Substitutions in an antibody Fv against UPF0102 protein A2Z10_02540

The target is UPF0102 protein A2Z10_02540 from Candidatus Azambacteria.

Target sequence: MITQKRELGNDGEERAAQYLIAKGYSIVARNWATKFGEIDIIAKKSDGAYVFVEVKTIRSGGFIRPEENITPQKLQRFLRTVEIYLRAERVSDSTPWQIDAITITIDTGGVCDIRHWENINIF

Starting VH and VL, each numbered sequentially: VH: QVQLQQSGAELARPGASVKLSCKASGYIFLLSRNNWVKQRTGQGLEWIGEIVPFLDITYYNEKFKGKATLTADKSSSTAYMQLSSLTSEDSAVYFCTRSNNLLTNNPYRPIYWGQGTLVTVSA VL: QAVVTQESALTTSPGETVTLTCRSSTGAGSTGHKANWVQEKPDHLFTGLIGGTSYRQPGVPARFSGSLIGDKAALTITGAQTEDEAIYFCALAEFPGRVFGGGTKLTVL

Co-folded model of the target and the binder:
Amino acid sequence: MITQKRELGNDGEERAAQYLIAKGYSIVARNWATKFGEIDIIAKKSDGAYVFVEVKTIRSGGFIRPEENITPQKLQRFLRTVEIYLRAERVSDSTPWQIDAITITIDTGGVCDIRHWENINIF
Amino acid sequence: QVQLQQSGAELARPGASVKLSCKASGYIFLLSRNNWVKQRTGQGLEWIGEIVPFLDITYYNEKFKGKATLTADKSSSTAYMQLSSLTSEDSAVYFCTRSNNLLTNNPYRPIYWGQGTLVTVSA
Amino acid sequence: QAVVTQESALTTSPGETVTLTCRSSTGAGSTGHKANWVQEKPDHLFTGLIGGTSYRQPGVPARFSGSLIGDKAALTITGAQTEDEAIYFCALAEFPGRVFGGGTKLTVL
């Protein structure tokens, strides 16, 4: 039996990727993972800047800022995964990169809202 | 201003171990990339390794694996390097260096150096 | 592991422009090349000058600049001064860390 939460997450990530493509981003990777963590979407802006994206799927009637419910451990694991990606791909220290979040709001009729939070200040 | 204060000179016998410290002030230690560098008298510089405390990641020059162990104490903003199984070839001045690896999109990476710690290994 | 090559010694005069170079044996060209430059003065006094190839560290005099010239990282001193007499090391990024050059002894006469 497929849980509604698992189905919701799969649809939300695909919609986030489509949203980014429509916005002019190129998708470099999805669900890029290490034993320490996972990045939902890795994208590049037209100017070459890397964008590391966390996708959150929300049931209708709620609104959650991306920084809500982030534990220090969760943040550490995400950033550790970003570091591993940058080192493995030998990305120059001079190459800009940022952390984004996308929230996908879904009700019984499907996706009803998409919000993109660019360049989250996590400090 | 950023300041790196290293521990005092060490005199040790062959086969012993020493633990050097490097305390940062005026800087957010959590976001730093902390490096150790060896300089033997009349010789150049050798990179030993790097520890990134927030990310719990440590990198080593292959030459120093088994010789050097890097650790950090986040609460005291102190990086440590232990040198084990000392020989006369370990006699050198050891420097801690630090770069500010900001998690925002600033590619700028200033490099700060400690004053050095002399390690002398003699029978 | 890559070998990083620098001039062993250079001589200049006060007021002159001098360029020190730094090259990796891997031939890493215009991309991925990240150079740091550091100055050593007597009694192991190390001062960081340039990070990320071209970014002058705060407090470093404007006569110091960093760049890429072909497959080499370069440190240029425009209007050298007698106090610039020192040994200059470059460090190039080589996964997982850095590789230092042998250092260039700059004499200012």

Nothing here is measured in a lab: the structures are predictions, and each effect is judged from the modelled interface.

1. What happens to predicted binding with VH Y59T + L103V? It gets weaker, and the starting design remains the current lead. VH Y59 hydrogen-bonds to target E83 and rests against target R87, while VH L103 grazes target F123. The variant has no reliable pose. The shorter side chains may fail to reach these partners, but neither substitution can be blamed alone.

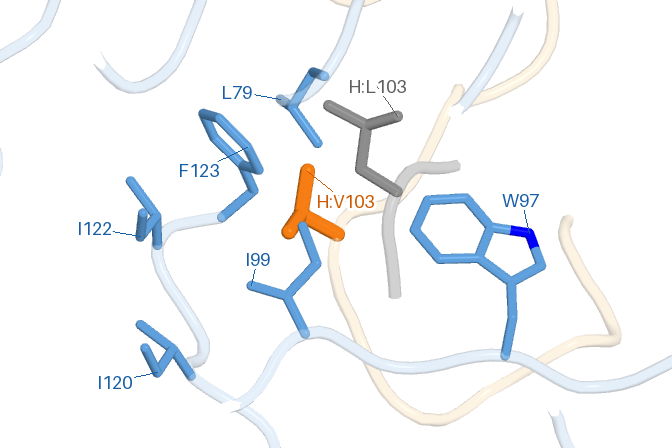
VH L103V, with the old side chain gray, the new one orange, and target residues including L79, W97 and F123 blue. Only one of the repeated predictions is pictured each time, with dashes for its possible hydrogen bonds; the text follows the consensus of the predictions, so the two can differ.

2. Would VH L55N be a gain or a loss for predicted binding? A large loss. The leucine lies against L79, R80 and E83 on a target helix, and its backbone hydrogen-bonds to R80. The variant cannot be placed with confidence. Asparagine is similar in size but polar, which suggests that this patch needs a hydrophobic partner.

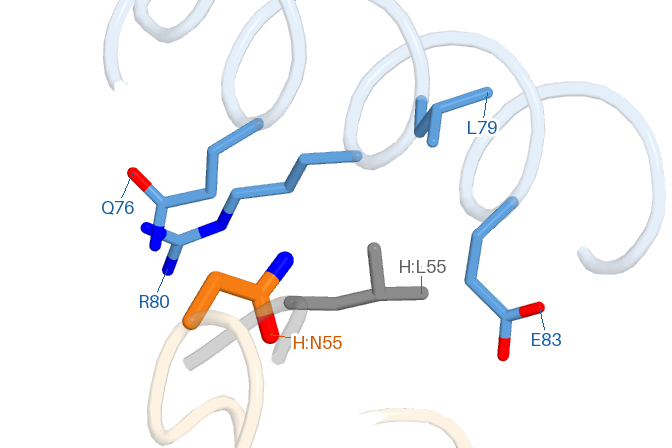
VH L55N laid onto the earlier pose, with target Q76, L79, R80 and E83.

3. The claim is that VH N105G binds better in the model than the current lead. Agree or disagree? Agree, and it is carried forward. The asparagine only skims target W97, Q98 and N119. Glycine forms a backbone-to-backbone hydrogen bond with target W97, and VH T104 gains a bond to that backbone too. Removing the side chain probably lets CDR-H3 settle against the target strand.

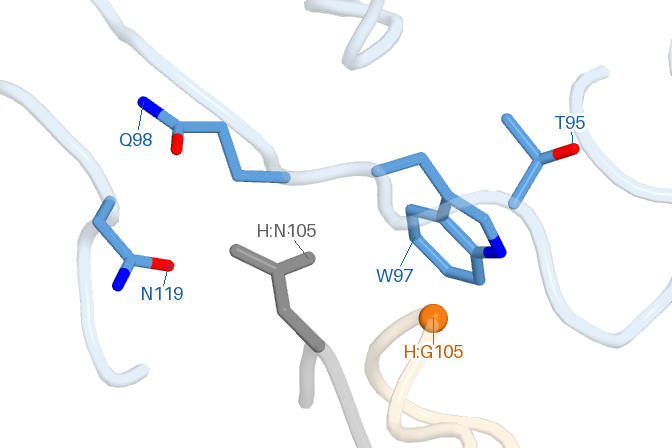
VH N105G with target T95, W97, Q98 and N119.

4. Does VH I57K + P107T reduce predicted affinity? Yes, sharply. In the current lead, VH I57 leans on target E83 and VH P107 brushes target S94. No dependable pose emerges for the variant. Lysine might be repelled by target R80, or losing proline might loosen CDR-H3; the trial cannot separate these ideas.

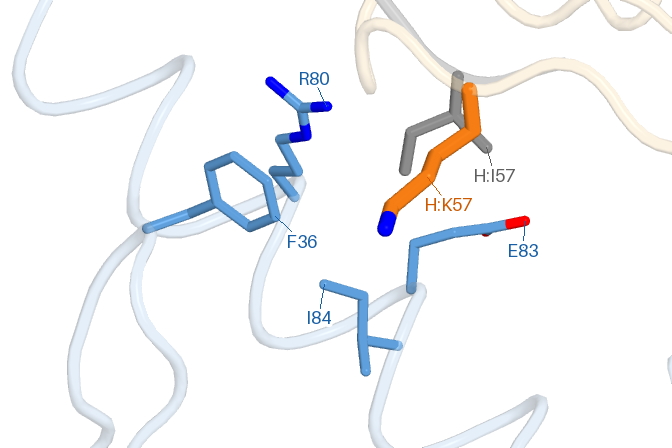
VH I57K laid onto the earlier pose, with target F36, R80, E83 and I84.

5. Does VH Y59E + L103P help, hurt or leave modelled binding alone? It hurts badly. VH Y59 engages target E83 and R87, and VH L103 now sits against target L79 and F123. The variant's placement is uncertain. Glutamate would bring a negative charge near target E83, and proline could bend the loop and remove hydrophobic contact, so either may contribute.

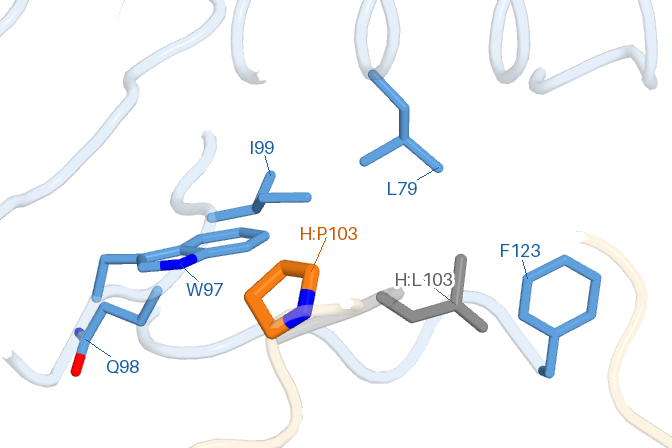
VH L103P laid onto the earlier pose, with target L79, W97, I99 and F123.

6. How does predicted binding respond to VH R109G + VL P96A? It weakens. VH 109 loses its faint contact with target D93, and the backbone hydrogen bond from VL 96 to target R87 fades to a light touch. VH T104 also loses its bond to target W97, though VH D56 gains one to target Q76. Both substitutions add flexibility, which may unsettle the loops.

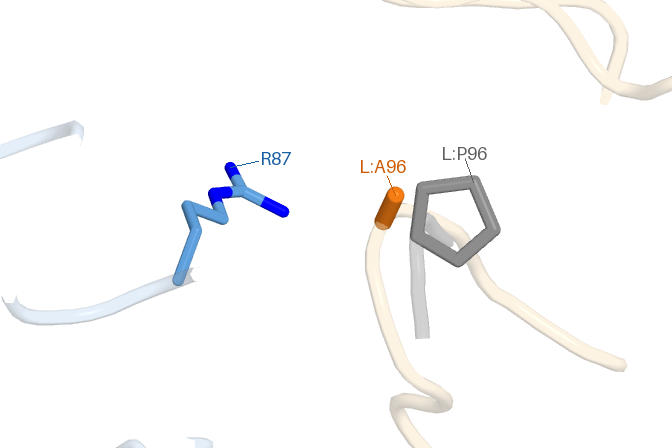
VL P96A with target R87.

7. Is VH Y59R + T104N a predicted gain or loss? A loss. It replaces the tyrosine that contacts target E83 and R87 and the threonine that bonds to the backbone of target W97. Arginine could pair with target E83 but might be repelled by R87. Without a trustworthy pose, the cause stays open.

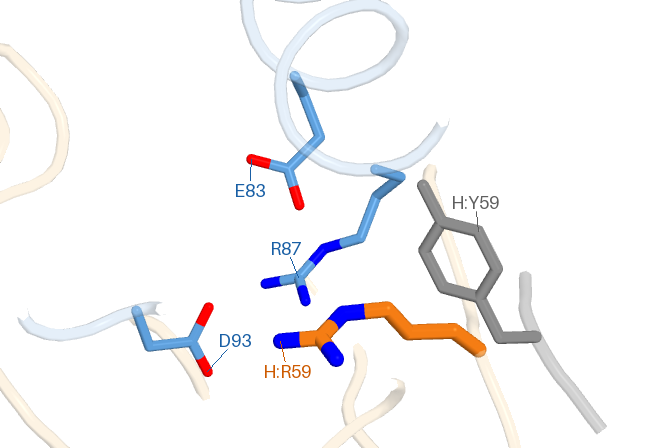
VH Y59R with target E83, R87 and D93.

8. Suppose VH T104S + VL T31D is said to improve predicted binding. Agree or disagree? Agree, and it becomes the current lead. The contacts do not explain why. Serine gives up the threonine's hydrogen bond and only grazes target W97, Q98 and N119, while VL 31 has no lasting target contact before or after.

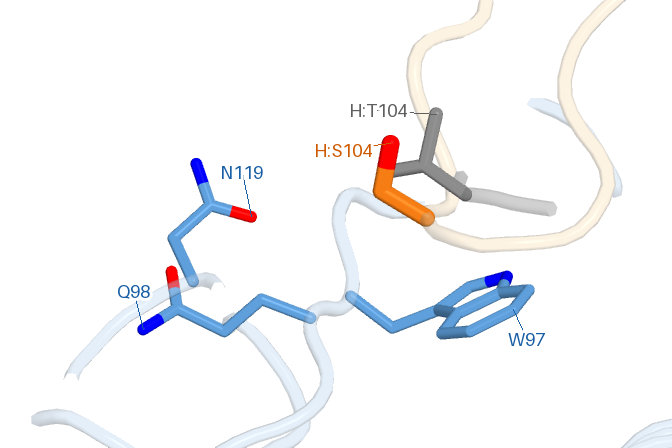
VH T104S with target W97, Q98 and N119.

9. Does VL K34D + A93R reduce predicted affinity? No, it raises it, and both substitutions are kept. Where VL K34 simply rests on target S94, aspartate hydrogen-bonds to target S92 and the backbone of D93 and S94, and lies against D93. VL 93 trades a faint touch on target D93 for a place near target R87. VH Y59 gains a bond to target R87, and VL Y55 meets target S94. Both new residues sit near like charges, so the added contacts plausibly outweigh some repulsion, though neither substitution is tested alone.

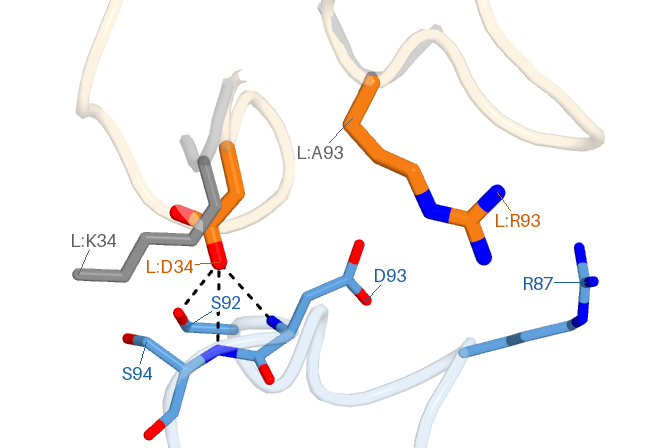
VL K34D + A93R with target R87, S92, D93 and S94, the old binder laid onto the new pose.

10. Is VH D56E helpful, harmful or neutral in the model? Neutral, so the current lead stands. Aspartate hydrogen-bonds to target Q76, whereas the longer glutamate only skims Q76 and R80. VH L102 also slips off target L79. Neither lost contact appears essential.

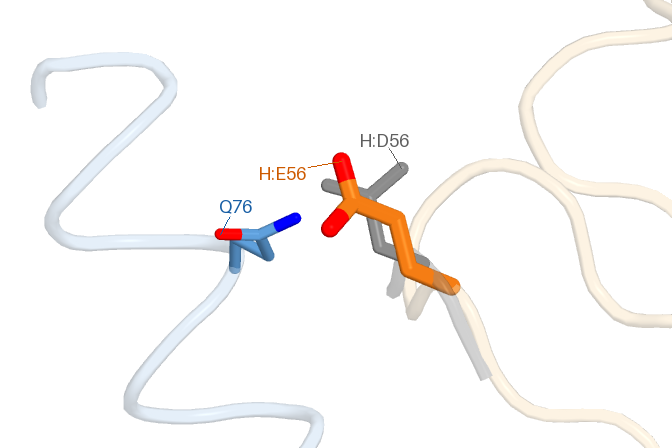
VH D56E with target Q76.

11. What happens to computed binding with VH R33N + I57H? It gets much weaker. VH R33 forms a salt bridge with target E83, despite lying near target R87, and VH I57 now only brushes target R80 and E83. The variant has no convincing pose. Losing the salt bridge is a plausible cause, but the histidine may also fit poorly.

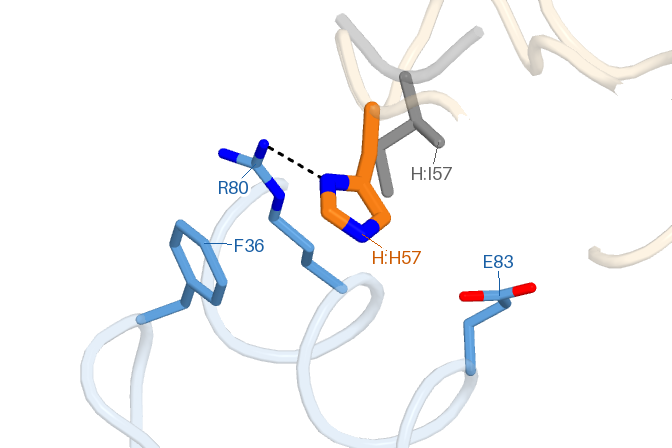
VH I57H with target F36, R80 and E83.

12. Would VL G52Y be a gain or a loss for predicted binding? A loss. Glycine makes slight contact with target S94, while tyrosine presses on target D93. The backbones of VH L55 and D56 gain bonds to the target helix, but VL Y55 leaves target S94, VH L103 leaves target L79, and VH Y59 loses its bond to target R87. The added bulk may shift how the Fv sits.

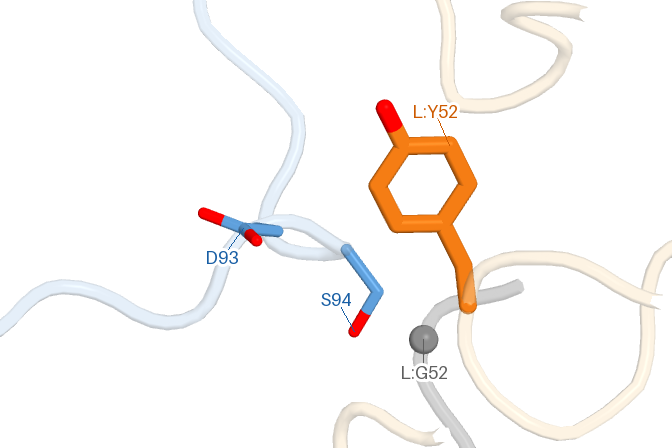
VL G52Y with target D93 and S94.

13. The claim is that VH L31F + VL G52D beats the current lead. Agree or disagree? Disagree; it is predicted to bind far worse. Phenylalanine keeps the leucine's contact with target F123, while VL 52 goes from brushing target S94 to placing a negative charge near D93. VH L102 and L103 leave target L79 and VH Y59 loses its bond to target R87, although VH D56 and VL R93 gain contacts. Repulsion or crowding at VL 52 is plausible, but the phenylalanine may share the blame.

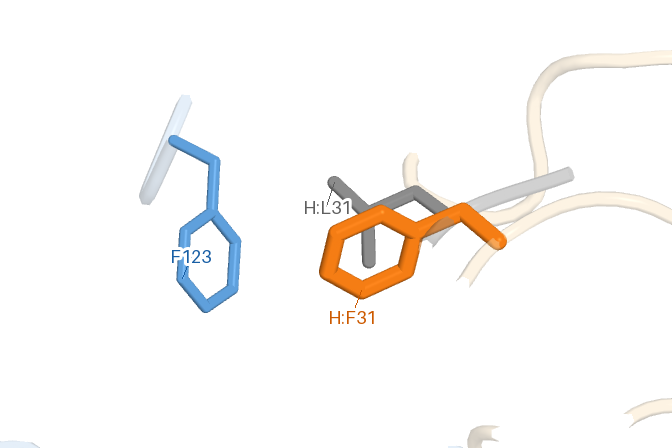
VH L31F with target F123.

14. Does VH Y59W reduce predicted affinity? Yes, greatly. Tryptophan still lies against target R87 but loses the tyrosine's hydrogen bonds to target E83 and R87. Packing also lapses between VH L55 and target R80, VH L102 and target L79, and VL F95 and target R90. The site seems to want a hydroxyl held at tyrosine's reach, which also fits the threonine, glutamate and arginine variants.

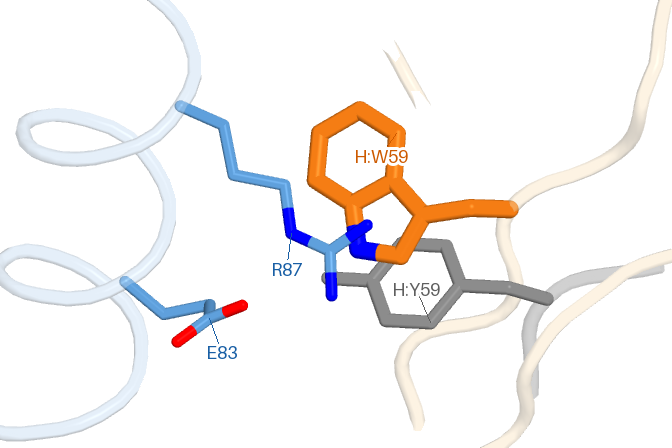
VH Y59W with target E83 and R87.

15. Does VH P107K + VL Y55V help, hurt or leave predicted binding unchanged? It hurts. Both original residues rest on target S94. Lysine moves to target P96, and valine makes no steady contact. VL R93 gains packing against target D93, but VH Y59 loses its bond to target R87 and VH L102 leaves target L79. Uncovering target S94 may account for the loss.

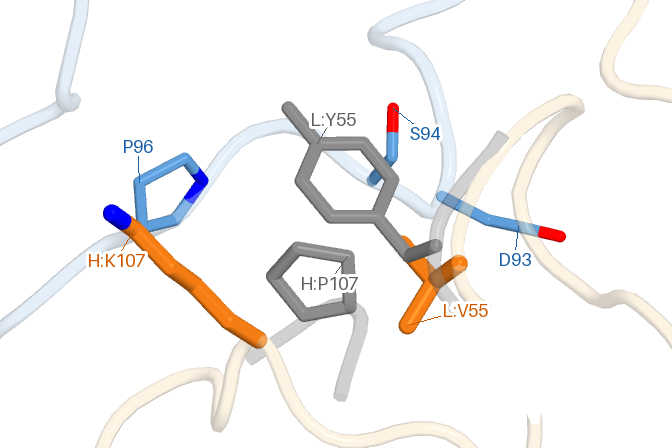
VH P107K + VL Y55V with target D93, S94 and P96.

16. What happens to predicted binding with VH N101S? It is roughly unchanged, and the current lead stays. A marginal contact with target W97 disappears, and VL D34 gains a hydrogen bond to target S94. VH Y59 loses its bond to target R87, and VH L102 and L103 leave target L79, so those losses alone probably do not explain the earlier setbacks.

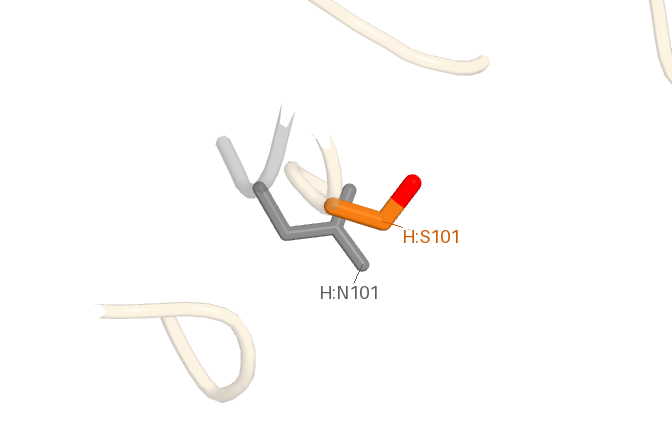
VH N101S, with no target residue close enough to draw.

The best design comes from trial 9 and carries VH T104S + N105G and VL T31D + K34D + A93R. It is predicted to bind far better than the start, with moderate confidence in its modelled interface.

Final sequence: VH: QVQLQQSGAELARPGASVKLSCKASGYIFLLSRNNWVKQRTGQGLEWIGEIVPFLDITYYNEKFKGKATLTADKSSSTAYMQLSSLTSEDSAVYFCTRSNNLLSGNPYRPIYWGQGTLVTVSA VL: QAVVTQESALTTSPGETVTLTCRSSTGAGSDGHDANWVQEKPDHLFTGLIGGTSYRQPGVPARFSGSLIGDKAALTITGAQTEDEAIYFCALREFPGRVFGGGTKLTVL

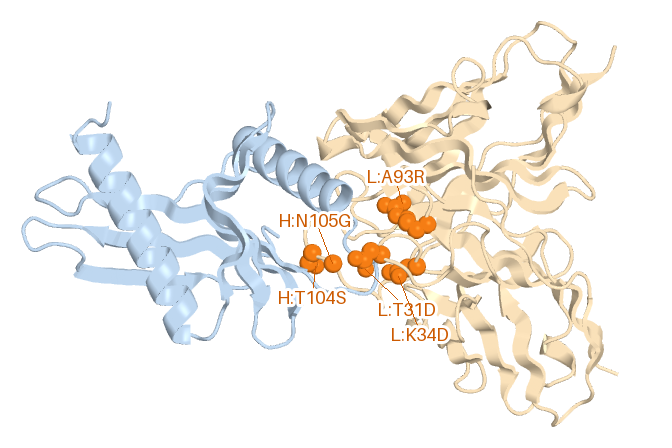
The whole final complex, with the target pale blue, the binder pale orange and side chains that differ from the start as orange spheres.

Along the target helix from L75 to R87, the predictions favor hydrophobic packing beside well-placed polar groups. VH F54 and L55 supply the packing, VH R33 and E50 form salt bridges with target E83 and R87 respectively, and VH Y59 hydrogen-bonds to both. Single substitutions give the clearest support to leucine at VH 55 and tyrosine at VH 59. VL F95 and P96 add contact with target R87, while VH L31 and L103 cover target F123.

At the target's W97 strand, the predictions favor glycine at VH 105, which appears to allow backbone pairing. At the target's S92 to S94 loop, they favor a short hydrogen-bond acceptor, VL D34, introduced together with VL R93. VH P107 and VL Y55 rest against target S94 there, and VL R98 pairs with target D93.

The predictions disfavor polar asparagine at VH 55, replacing VH Y59 and adding bulk at VL 52. Paired substitutions also argue, less directly, against an acid at VL 52 and against disturbing VH R33, I57, L103 or P107.